The site on this target was a mixed surface: helical stretches offering small hydrophobic patches, interrupted by amide side chains and acidic groups, with a chain end close by. A binder had to cover the greasy patches without stranding polar groups, and to place positive charge near the acids without crowding a neighboring arginine. The target was a putative pterin-4-alpha-carbinolamine dehydratase from Bacteria, and the binder was an antibody Fv. No laboratory measurements inform this account; structures and binding effects alike are computed predictions.

Target sequence: MKRLSEYPCAATPKGAPKLTDEQQRELVQQIVDWQIELNSGTAQLSRVYQVDNFVQAMAFANQITLIAEDGNHHPALLVEWGRIRVSWWSHSIGGLHLNDFVMAAKTDEIYNAL

Starting design, heavy (H:) and light (L:) chains: VH: QVQLVQSGAEVKKPGSSVKVSCKASGGISTRRLLSWVRQAPGQGLEWMGWIILRTGRTNYAQKFQGRVIITADESSNTAYMELNSLKSEDTAVYYCAKLPQLLGPVSSGGSKENQDIWGQGTMVTVSS VL: DIVLTQTPLSLPVSLGDQASISCRSSQSLNTGGLDAQLHWYLQKPGQSPKLLIYKASDRYSGVPDRFSGSGSGTDFTLKISRVEAEDLGVYFCSQFILLGPGTFGAGTKLELK

Predicted complex (target, then binder):
């Protein structure tokens, strides 16, 4: 299986099956700093990134915008001074799909390029 | 002061390889994306590829795919560009550069994060 | 890959003239509604390129206000309101969208008639 970050950005079609717990555990091994969290029963990928200040957090968020628009697949972002929380999930299926893991890996690549 | 310092000029025979170093100093982050750009005498600028210093991930221009190898030593903040199977057409000045990357209406510190930083250039001459 | 096409390739001027250089991109540089990722460089003989304009219209530190950039999407223009001797050289447009391949235009040589 190639690196998750090398897959294209994509939105999840309605009716696509959710990943099983086993599938999620396998995929998360490529994004070890991310956690799978339940938010009102919906599984989401979440990571908090440390940055230098609020302007850096906003710069990171702006870079995430590019991959989100490319795939028409958008995260939740919580921007604070010195930190940003990023959450990916597929609203169309109410849970996690391969595309969410792909976007998490691409988010890591953006962080490492800043 | 942030600087990119490159290795010295080289003279090479056709068919050989060259490896140019680029050392970042003065506070360039290891999360930095560095590009290699070349310019043959009297010609325009050619983007060759980039590397992420922290992860070693690269992206190469199609023209150089298969001949260029860009690597990094994160611990020394040094990137390397190796060009194989040299031809006379590869005679050029080779630059490493940190290029503008910030987006949107909010500029992080403006001048610091949007800095355009070029190495001094390395002349590589390929002649028989 | 993104292709940047500059016109003209050579632009002869007299000092004091207004100069205008065009750059056309093969695809939009305004992804996500963000500022266009088009940059302008000047290279004088024997020197490395120097950034003039970033994000289509923002002047880099120390760049005189006689330089202005405009445009969005695929069409961009660099203007010099009154050409001075130190403005002579080759102008390049460029783009370096993060994690993608970078591109330079072929260059426009600004030279005396």
């Amino acid at each position: 299986m190639k690196r998750l970050s090398e897959y294209p950005c994509a939105a999840t079609p309605k009716g696509a099956p959710k990943l099983t717990d086993e599938q999620q555990r396998e995929l998360v091994q490529q994004i070890v700093d991310w956690q799978i969290e339940l938010n009102s029963g919906t599984a989401q990928l979440s990571r908090v990134y440390q940055v230098d200040n609020f302007v850096q957090a906003m710069a990171f968020a702006n870079q995430i915008t590019l991959i989100a628009e490319d795939g028409n697949h958008h995260p939740a972002l919580l921007v604070e001074w010195g930190r940003i929380r990023v959450s990916w999930w597929s609203h169309s299926i109410g849970g996690l799909h391969l595309n969410d893991f792909v976007m998490a890996a691409k988010t890591d690549e953006i962080y490492n390029a800043l | 002061q942030v600087q990119l310092v490159q290795s010295g000029a080289e003279v090479k025979k056709p068919g050989s390889s060259v490896k140019v170093s680029c050392k970042a100093s003065g506070g360039i982050s290891t999360r930095r994306l560095l590009s290699w750009v070349r310019q043959a005498p009297g010609q325009g600028l050619e983007w060759m590829g980039w590397i992420i210093l922290r992860t070693g991930r690269t992206n190469y221009a199609q023209k150089f795919q298969g001949r260029v190898i860009i690597t990094a030593d994160e611990s020394s903040n040094t990137a390397y560009m190796e060009l194989n199977s040299l031809k006379s057409e590869d005679t050029a000045v080779y630059y490493c550069a940190k290029l503008p990357q910030l987006l949107g209406p909010v500029s992080s510190g403006g001048s610091k994060e949007n800095q355009d930083i070029w190495g001094q250039g390395t002349m590589v001459t390929v002649s028989s | 890959d993104i292709v940047l096409t500059q016109t003209p390739l050579s632009l002869p001027v007299s000092l004091g003239d207004q100069a205008s250089i065009s750059c056309r991109s093969s695809q939009s540089l305004n992804t996500g509604g963000l500022d266009a990722q088009l940059h302008w460089y000047l290279q004088k003989p024997g020197q490395s390129p120097k950034l003039l304009i970033y994000k289509a219209s923002d002047r880099y530190s120390g760049v005189p206000d006689r330089f202005s950039g405009s445009g969005s999407g695929t069409d961009f223009t660099l203007k010099i309101s009154r050409v001075e001797a130190e403005d002579l050289g080759v102008y390049f447009c460029s783009q370096f969208i993060l994690l993608g391949p970078g591109t330079f235009g072929a260059g426009t040589k600004l030279e005396l008639k």

Antibody residues are numbered sequentially along each chain. In the starting model, the first two heavy-chain CDRs covered target Tyr111, Asn112 and Ala113, with H:Arg57 forming a salt bridge to target Glu109. CDR-H3 reached target Gln56 and Gln63, while the light chain packed on target Leu66, Gln63, Glu109 and Ile110.

### Candidate 1: H:R31W

This CDR-H1 replacement is predicted to impair binding, so the starting design remained the current lead. H:Arg31 had packed on target Tyr111 and Asn112, and its backbone had hydrogen-bonded with that of target Leu114. The model did not place the tryptophan confidently, so its new contacts cannot be read. A plausible reason is that a bulky, uncharged ring fitted poorly where a flexible, charged chain had lain along polar neighbors.

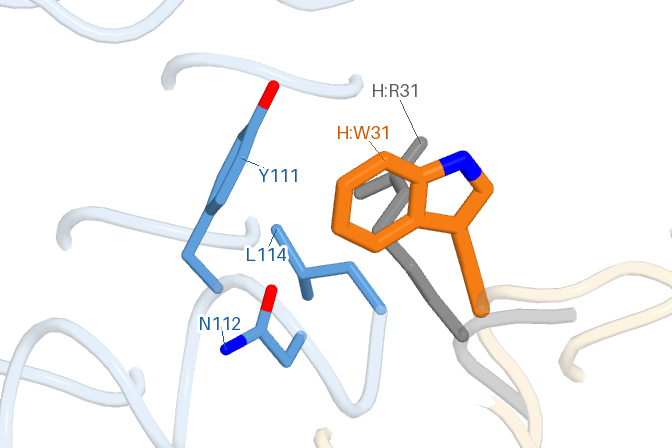
H:R31W in close-up, with the old side chain gray, the new one orange, and target Tyr111, Asn112 and Leu114 blue. The close-ups each come from a single predicted structure, whose polar contacts are dashed; the description keeps to bonds found in a majority of the models.

### Candidate 2: H:L33V, H:I52N and H:R57K

Together, one CDR-H1 and two CDR-H2 replacements are predicted to be harmful, and the lead was kept. H:Leu33 had packed on target Ala113, H:Ile52 on target Asn112 and Ala113, and H:Arg57 had paired with target Glu109 despite the like charge of target Arg3 nearby. No reliable placement emerged for the variant. Asparagine probably gave up hydrophobic cover at position 52, but the shares of the three changes cannot be separated.

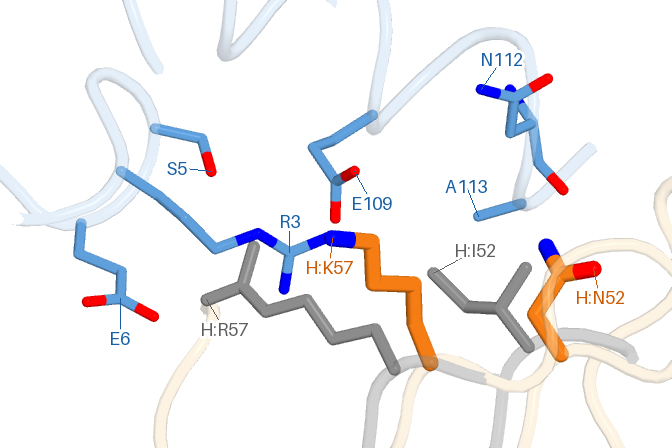
H:I52N and H:R57K laid onto the earlier design's pose, near target Arg3, Ser5, Glu6, Glu109, Asn112 and Ala113.

### Candidate 3: H:I52R and H:R57D

The modelled interface deteriorated with this CDR-H2 pair, and the lead did not change. Arginine replaced the isoleucine that had packed on target Asn112 and Ala113, while aspartate replaced the arginine that had paired with target Glu109. The new pose was uncertain. The likeliest liability was charge: aspartate cannot form that salt bridge and would instead repel the glutamate. Even so, the pair was tested only together.

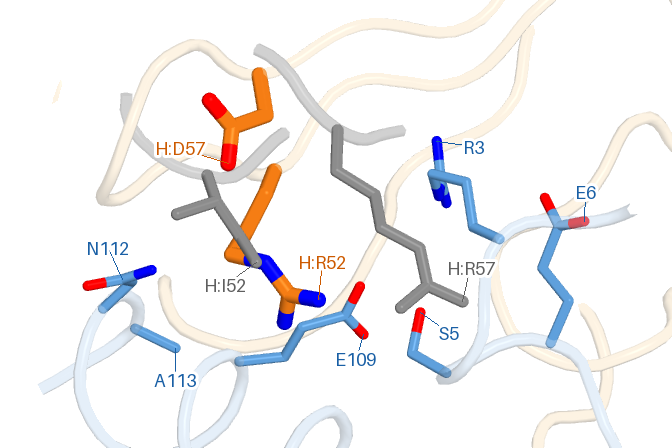
H:I52R and H:R57D, shown with target Arg3, Ser5, Glu6, Glu109, Asn112 and Ala113.

### Candidate 4: H:E113Y

Late in CDR-H3, this single replacement is predicted to improve binding, and it became the current lead. H:Glu113 had hydrogen-bonded to target Gln56; H:Tyr113 packed on target Val55 instead. Nearby, H:Leu102 gained packing on target Ala59 and H:Leu103 on target Asn62, although the H:Arg31 backbone bond to target Leu114 and the L:Leu34 packing on target Leu66 were lost. An aromatic side chain probably suited the hydrophobic valine better than a charged one.

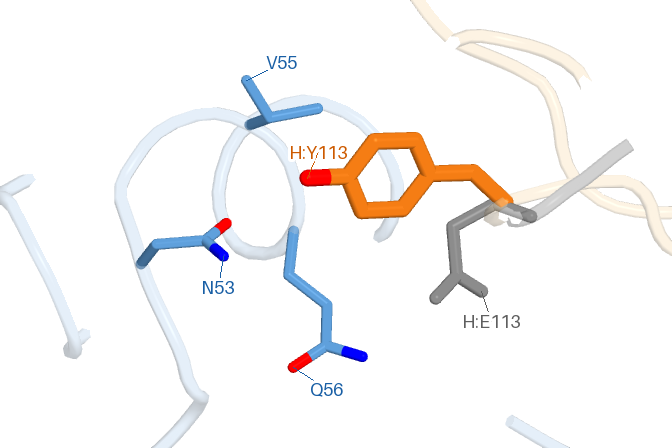
H:E113Y, shown with target Asn53, Val55 and Gln56.

### Candidate 5: H:R32S, H:I52F and H:R54T

This trio from CDR-H1 and CDR-H2 is predicted to be severely damaging, so H:E113Y stayed in the lead without it. The side chain of H:Arg32 had hydrogen-bonded to the backbone of target Leu114, H:Arg54 had bonded to target Asn112, and H:Ile52 had packed on target Asn112 and Ala113. The variant had no dependable pose. Serine and threonine are much shorter than arginine and probably could not keep both polar contacts; the effect of phenylalanine remains unresolved.

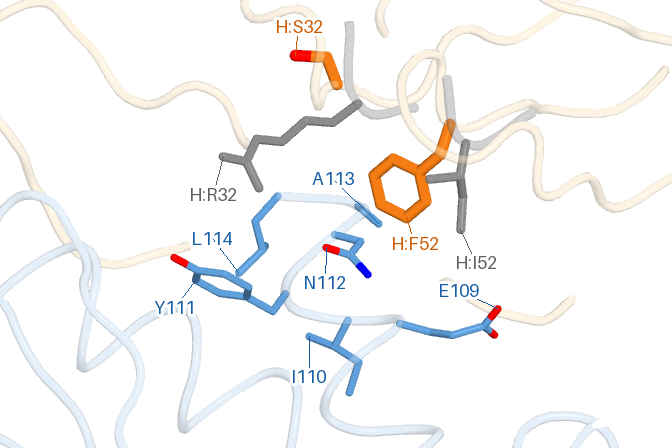
H:R32S and H:I52F laid onto the earlier design's pose, near target Glu109, Ile110, Tyr111, Asn112, Ala113 and Leu114.

### Candidate 6: L:G32P and L:G33L

Binding is predicted to improve with these two neighboring CDR-L1 replacements, which were carried forward together. L:Gly32 had made only marginal contact with target Thr65 and Glu69, and L:Gly33 had none that lasted. L:Pro32 packed on target Leu66 and Glu69, and L:Leu33 on target Asn62, while L:Leu34 gave up its packing on target Asn62 and Thr65. Glycine has no side chain to offer, so added hydrophobic surface probably helped, though the pair does not show which residue mattered more.

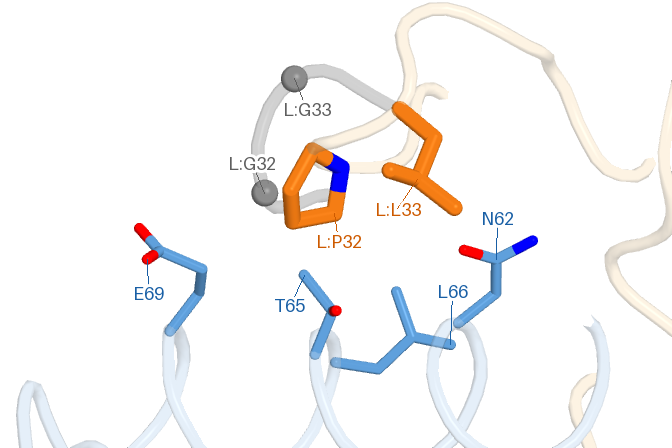
L:G32P and L:G33L, shown with target Asn62, Thr65, Leu66 and Glu69.

### Candidate 7: H:L33D, H:G104H and H:Y113F

The combination is predicted to be strongly harmful, and the lead was retained. H:Leu33 had packed on target Ala113, H:Tyr113 on target Val55, and H:Gly104 had only grazed target Asn62. None of the replacements was placed with confidence. Putting a charged aspartate against alanine is the most obvious chemical mismatch, but the result does not isolate it, nor does it show that phenylalanine alone would fail at position 113.

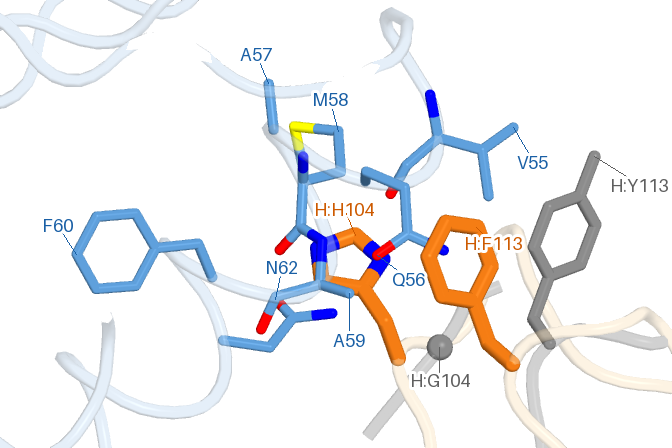
H:G104H and H:Y113F laid onto the earlier design's pose, near target Val55, Gln56, Ala57, Met58, Ala59, Phe60 and Asn62.

### Candidate 8: H:L102G and H:P105V

Two CDR-H3 replacements are together predicted to impair binding, and neither was adopted. H:Leu102 had lightly touched target Gln56, Gln63 and Leu114; glycine made no lasting contact. H:Val105 did gain packing on target Ala59, where proline had made no steady contact. However, the backbone bonds from H:Gln101 to target Gln63 and from H:Leu103 to target Asn62 disappeared, and H:Leu103 exchanged packing on target Leu66 for packing on Leu114. Those lost bonds probably outweighed the gain.

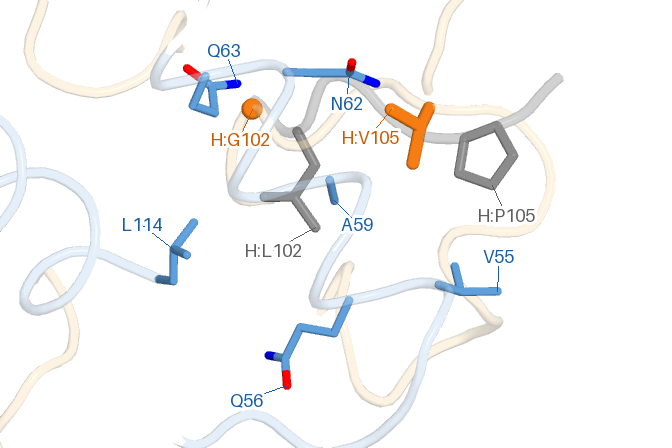
H:L102G and H:P105V, shown with target Val55, Gln56, Ala59, Asn62, Gln63 and Leu114.

### Candidate 9: H:R54T, H:R57N and L:L99K

Predicted binding fell sharply with this set, leaving the lead in place. H:Arg54 had brushed target Asn112, H:Arg57 had held its salt bridge to target Glu109, and L:Leu99, in CDR-L3, had packed on target Glu109 and Ile110. The resulting pose could not be trusted. Asparagine carries no charge to pair with the glutamate, a probable cost, although the separate effects, including that of the new lysine, are unknown.

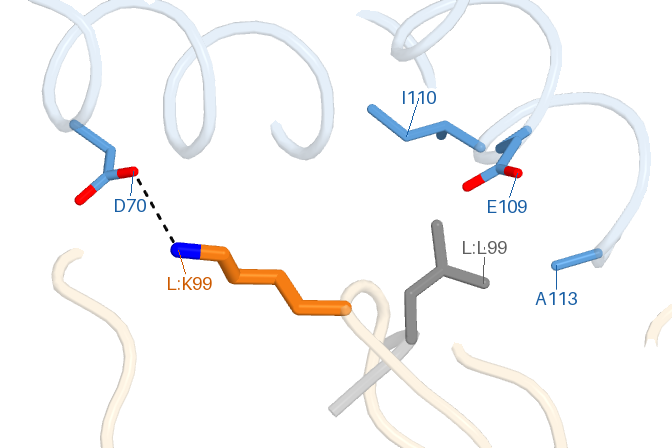
L:L99K, shown with target Asp70, Glu109, Ile110 and Ala113.

### Candidate 10: H:L103V

This CDR-H3 replacement is predicted to be advantageous and was taken into the lead. H:Leu103 had packed on target Gln63 and Leu66, with a backbone bond to target Asn62. H:Val103 kept both packing contacts and added Asn62, while its backbone bond moved to target Gln63; H:Leu102 also gained packing on Gln63. The smaller side chain probably let the loop settle more closely while remaining hydrophobic.

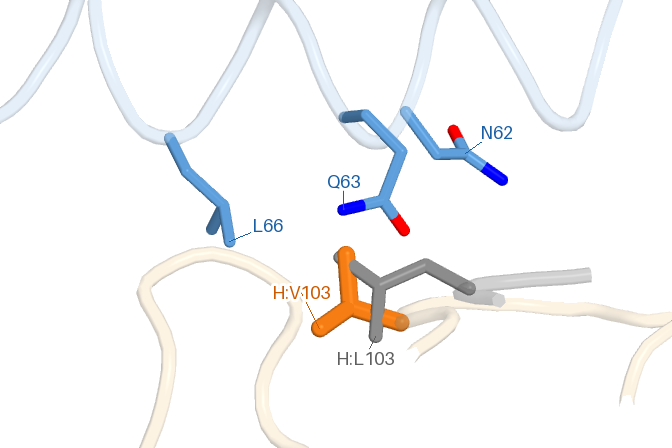
H:L103V, shown with target Asn62, Gln63 and Leu66.

### Candidate 11: H:G104A and L:T31G

Paired, these CDR-H3 and CDR-L1 replacements are predicted to be highly damaging, and the lead stood. H:Gly104 had skimmed target Asn62; alanine skimmed target Val55 and Ala59. L:Thr31 lost its slight touch on target Leu66. The larger losses lay elsewhere: H:Val103 no longer packed on target Asn62 or Leu66, nor H:Arg57 on target Glu109. Even a small added methyl may have disturbed the loop, but the pairing leaves this open.

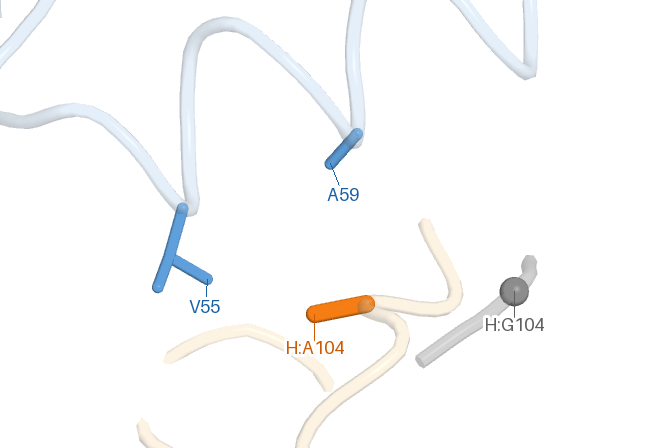
H:G104A, with the old binder laid onto the new pose, near target Val55 and Ala59.

### Candidate 12: H:R54K

On its own, this CDR-H2 replacement is predicted to be tolerated, with essentially no change, and the lead was left as it was. Both arginine and lysine made only slight contact with target Asn112. Their shared positive charge and similar reach plausibly explain the neutral result.

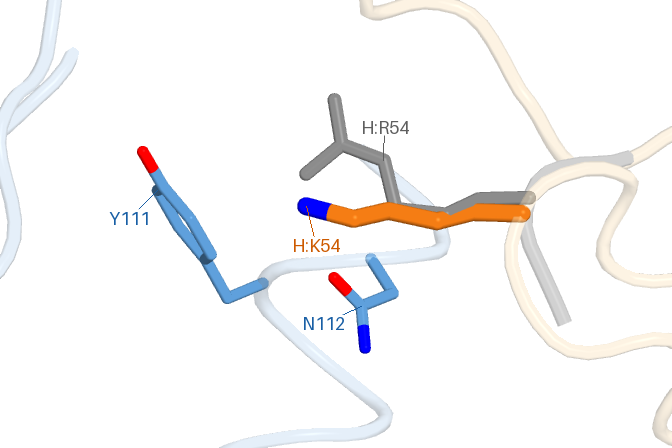
H:R54K, shown with target Tyr111 and Asn112.

### Candidate 13: H:L34I

The modelled interface improved with this CDR-H1 replacement, which joined the lead. Neither leucine nor isoleucine had a steady target contact. H:Val106 gained packing on target Ala59, but the contacts do not show how position 34 brought that about.

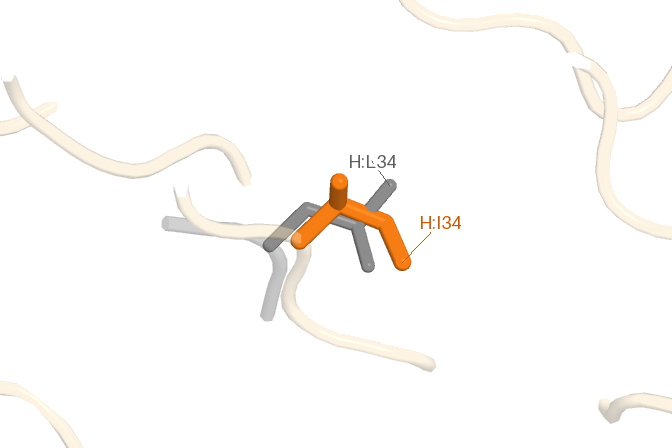
H:L34I, with no target residue close enough to be drawn.

### Candidate 14: H:R54K, L:P32V and L:G102A

These three replacements are collectively predicted to be helpful, and all were accepted. H:Lys54 only grazed target Asn112, where arginine had hydrogen-bonded in the preceding lead. L:Val32 kept packing on target Glu69 but not Leu66, which L:Leu33 now covered. H:Arg32 gained a backbone-to-backbone bond with target Asn112. L:Ala102, like the glycine before it, made no steady contact. The gain cannot be assigned to any one change.

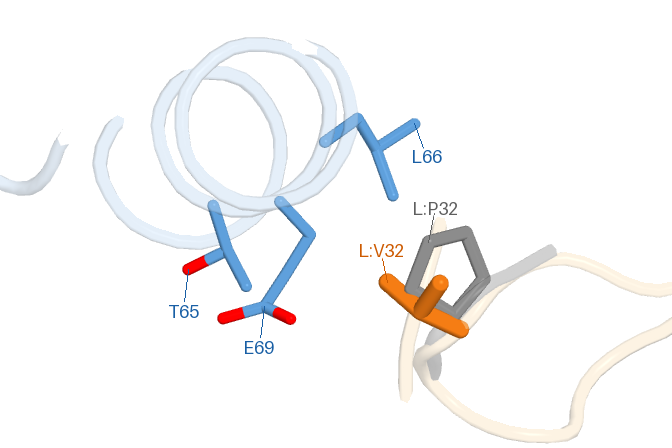
L:P32V, shown with target Thr65, Leu66 and Glu69.

### The final design and what this target wants

This last lead was the best design overall, predicted to be far better than the start, with a confidently modelled interface.

Final design, heavy (H:) and light (L:) chains: VH: QVQLVQSGAEVKKPGSSVKVSCKASGGISTRRLISWVRQAPGQGLEWMGWIILKTGRTNYAQKFQGRVIITADESSNTAYMELNSLKSEDTAVYYCAKLPQLVGPVSSGGSKYNQDIWGQGTMVTVSS VL: DIVLTQTPLSLPVSLGDQASISCRSSQSLNTVLLDAQLHWYLQKPGQSPKLLIYKASDRYSGVPDRFSGSGSGTDFTLKISRVEAEDLGVYFCSQFILLGPATFGAGTKLELK

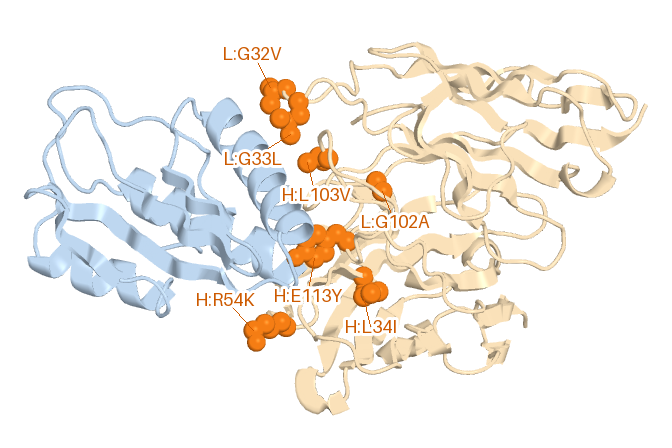
The whole final complex, with the target pale blue, the binder pale orange, and side chains that differ from the start as orange spheres.

The predictions favor a positively charged H:Arg57, which in the final model paired with target Glu6 and Glu109. Lysine, aspartate and asparagine appeared there only in losing combinations, so arginine is the safest choice, not a proven requirement. H:Arg31 is worth keeping, since tryptophan alone was unfavorable. At position 54, lysine can stand in for arginine; threonine remains doubtful.

Hydrophobic side chains suit H:Leu33 and H:Ile52, beside target Ala113, although their alternatives were never tested alone. In CDR-H3, valine at 103 and tyrosine at 113 have the clearest support, each having helped by itself. H:Gly104 is best left alone, with the caveat that its changes always came with others.

On the light chain, hydrophobic residues at 32 and 33 are favored over glycine near target Asn62, Leu66 and Glu69, and L:Leu99 is best kept against target Ile110. What to avoid, on present evidence, is giving up the charge pairing with Glu109, placing acidic groups beside it, or disturbing the CDR-H3 backbone bonds to target Asn62 and Gln63.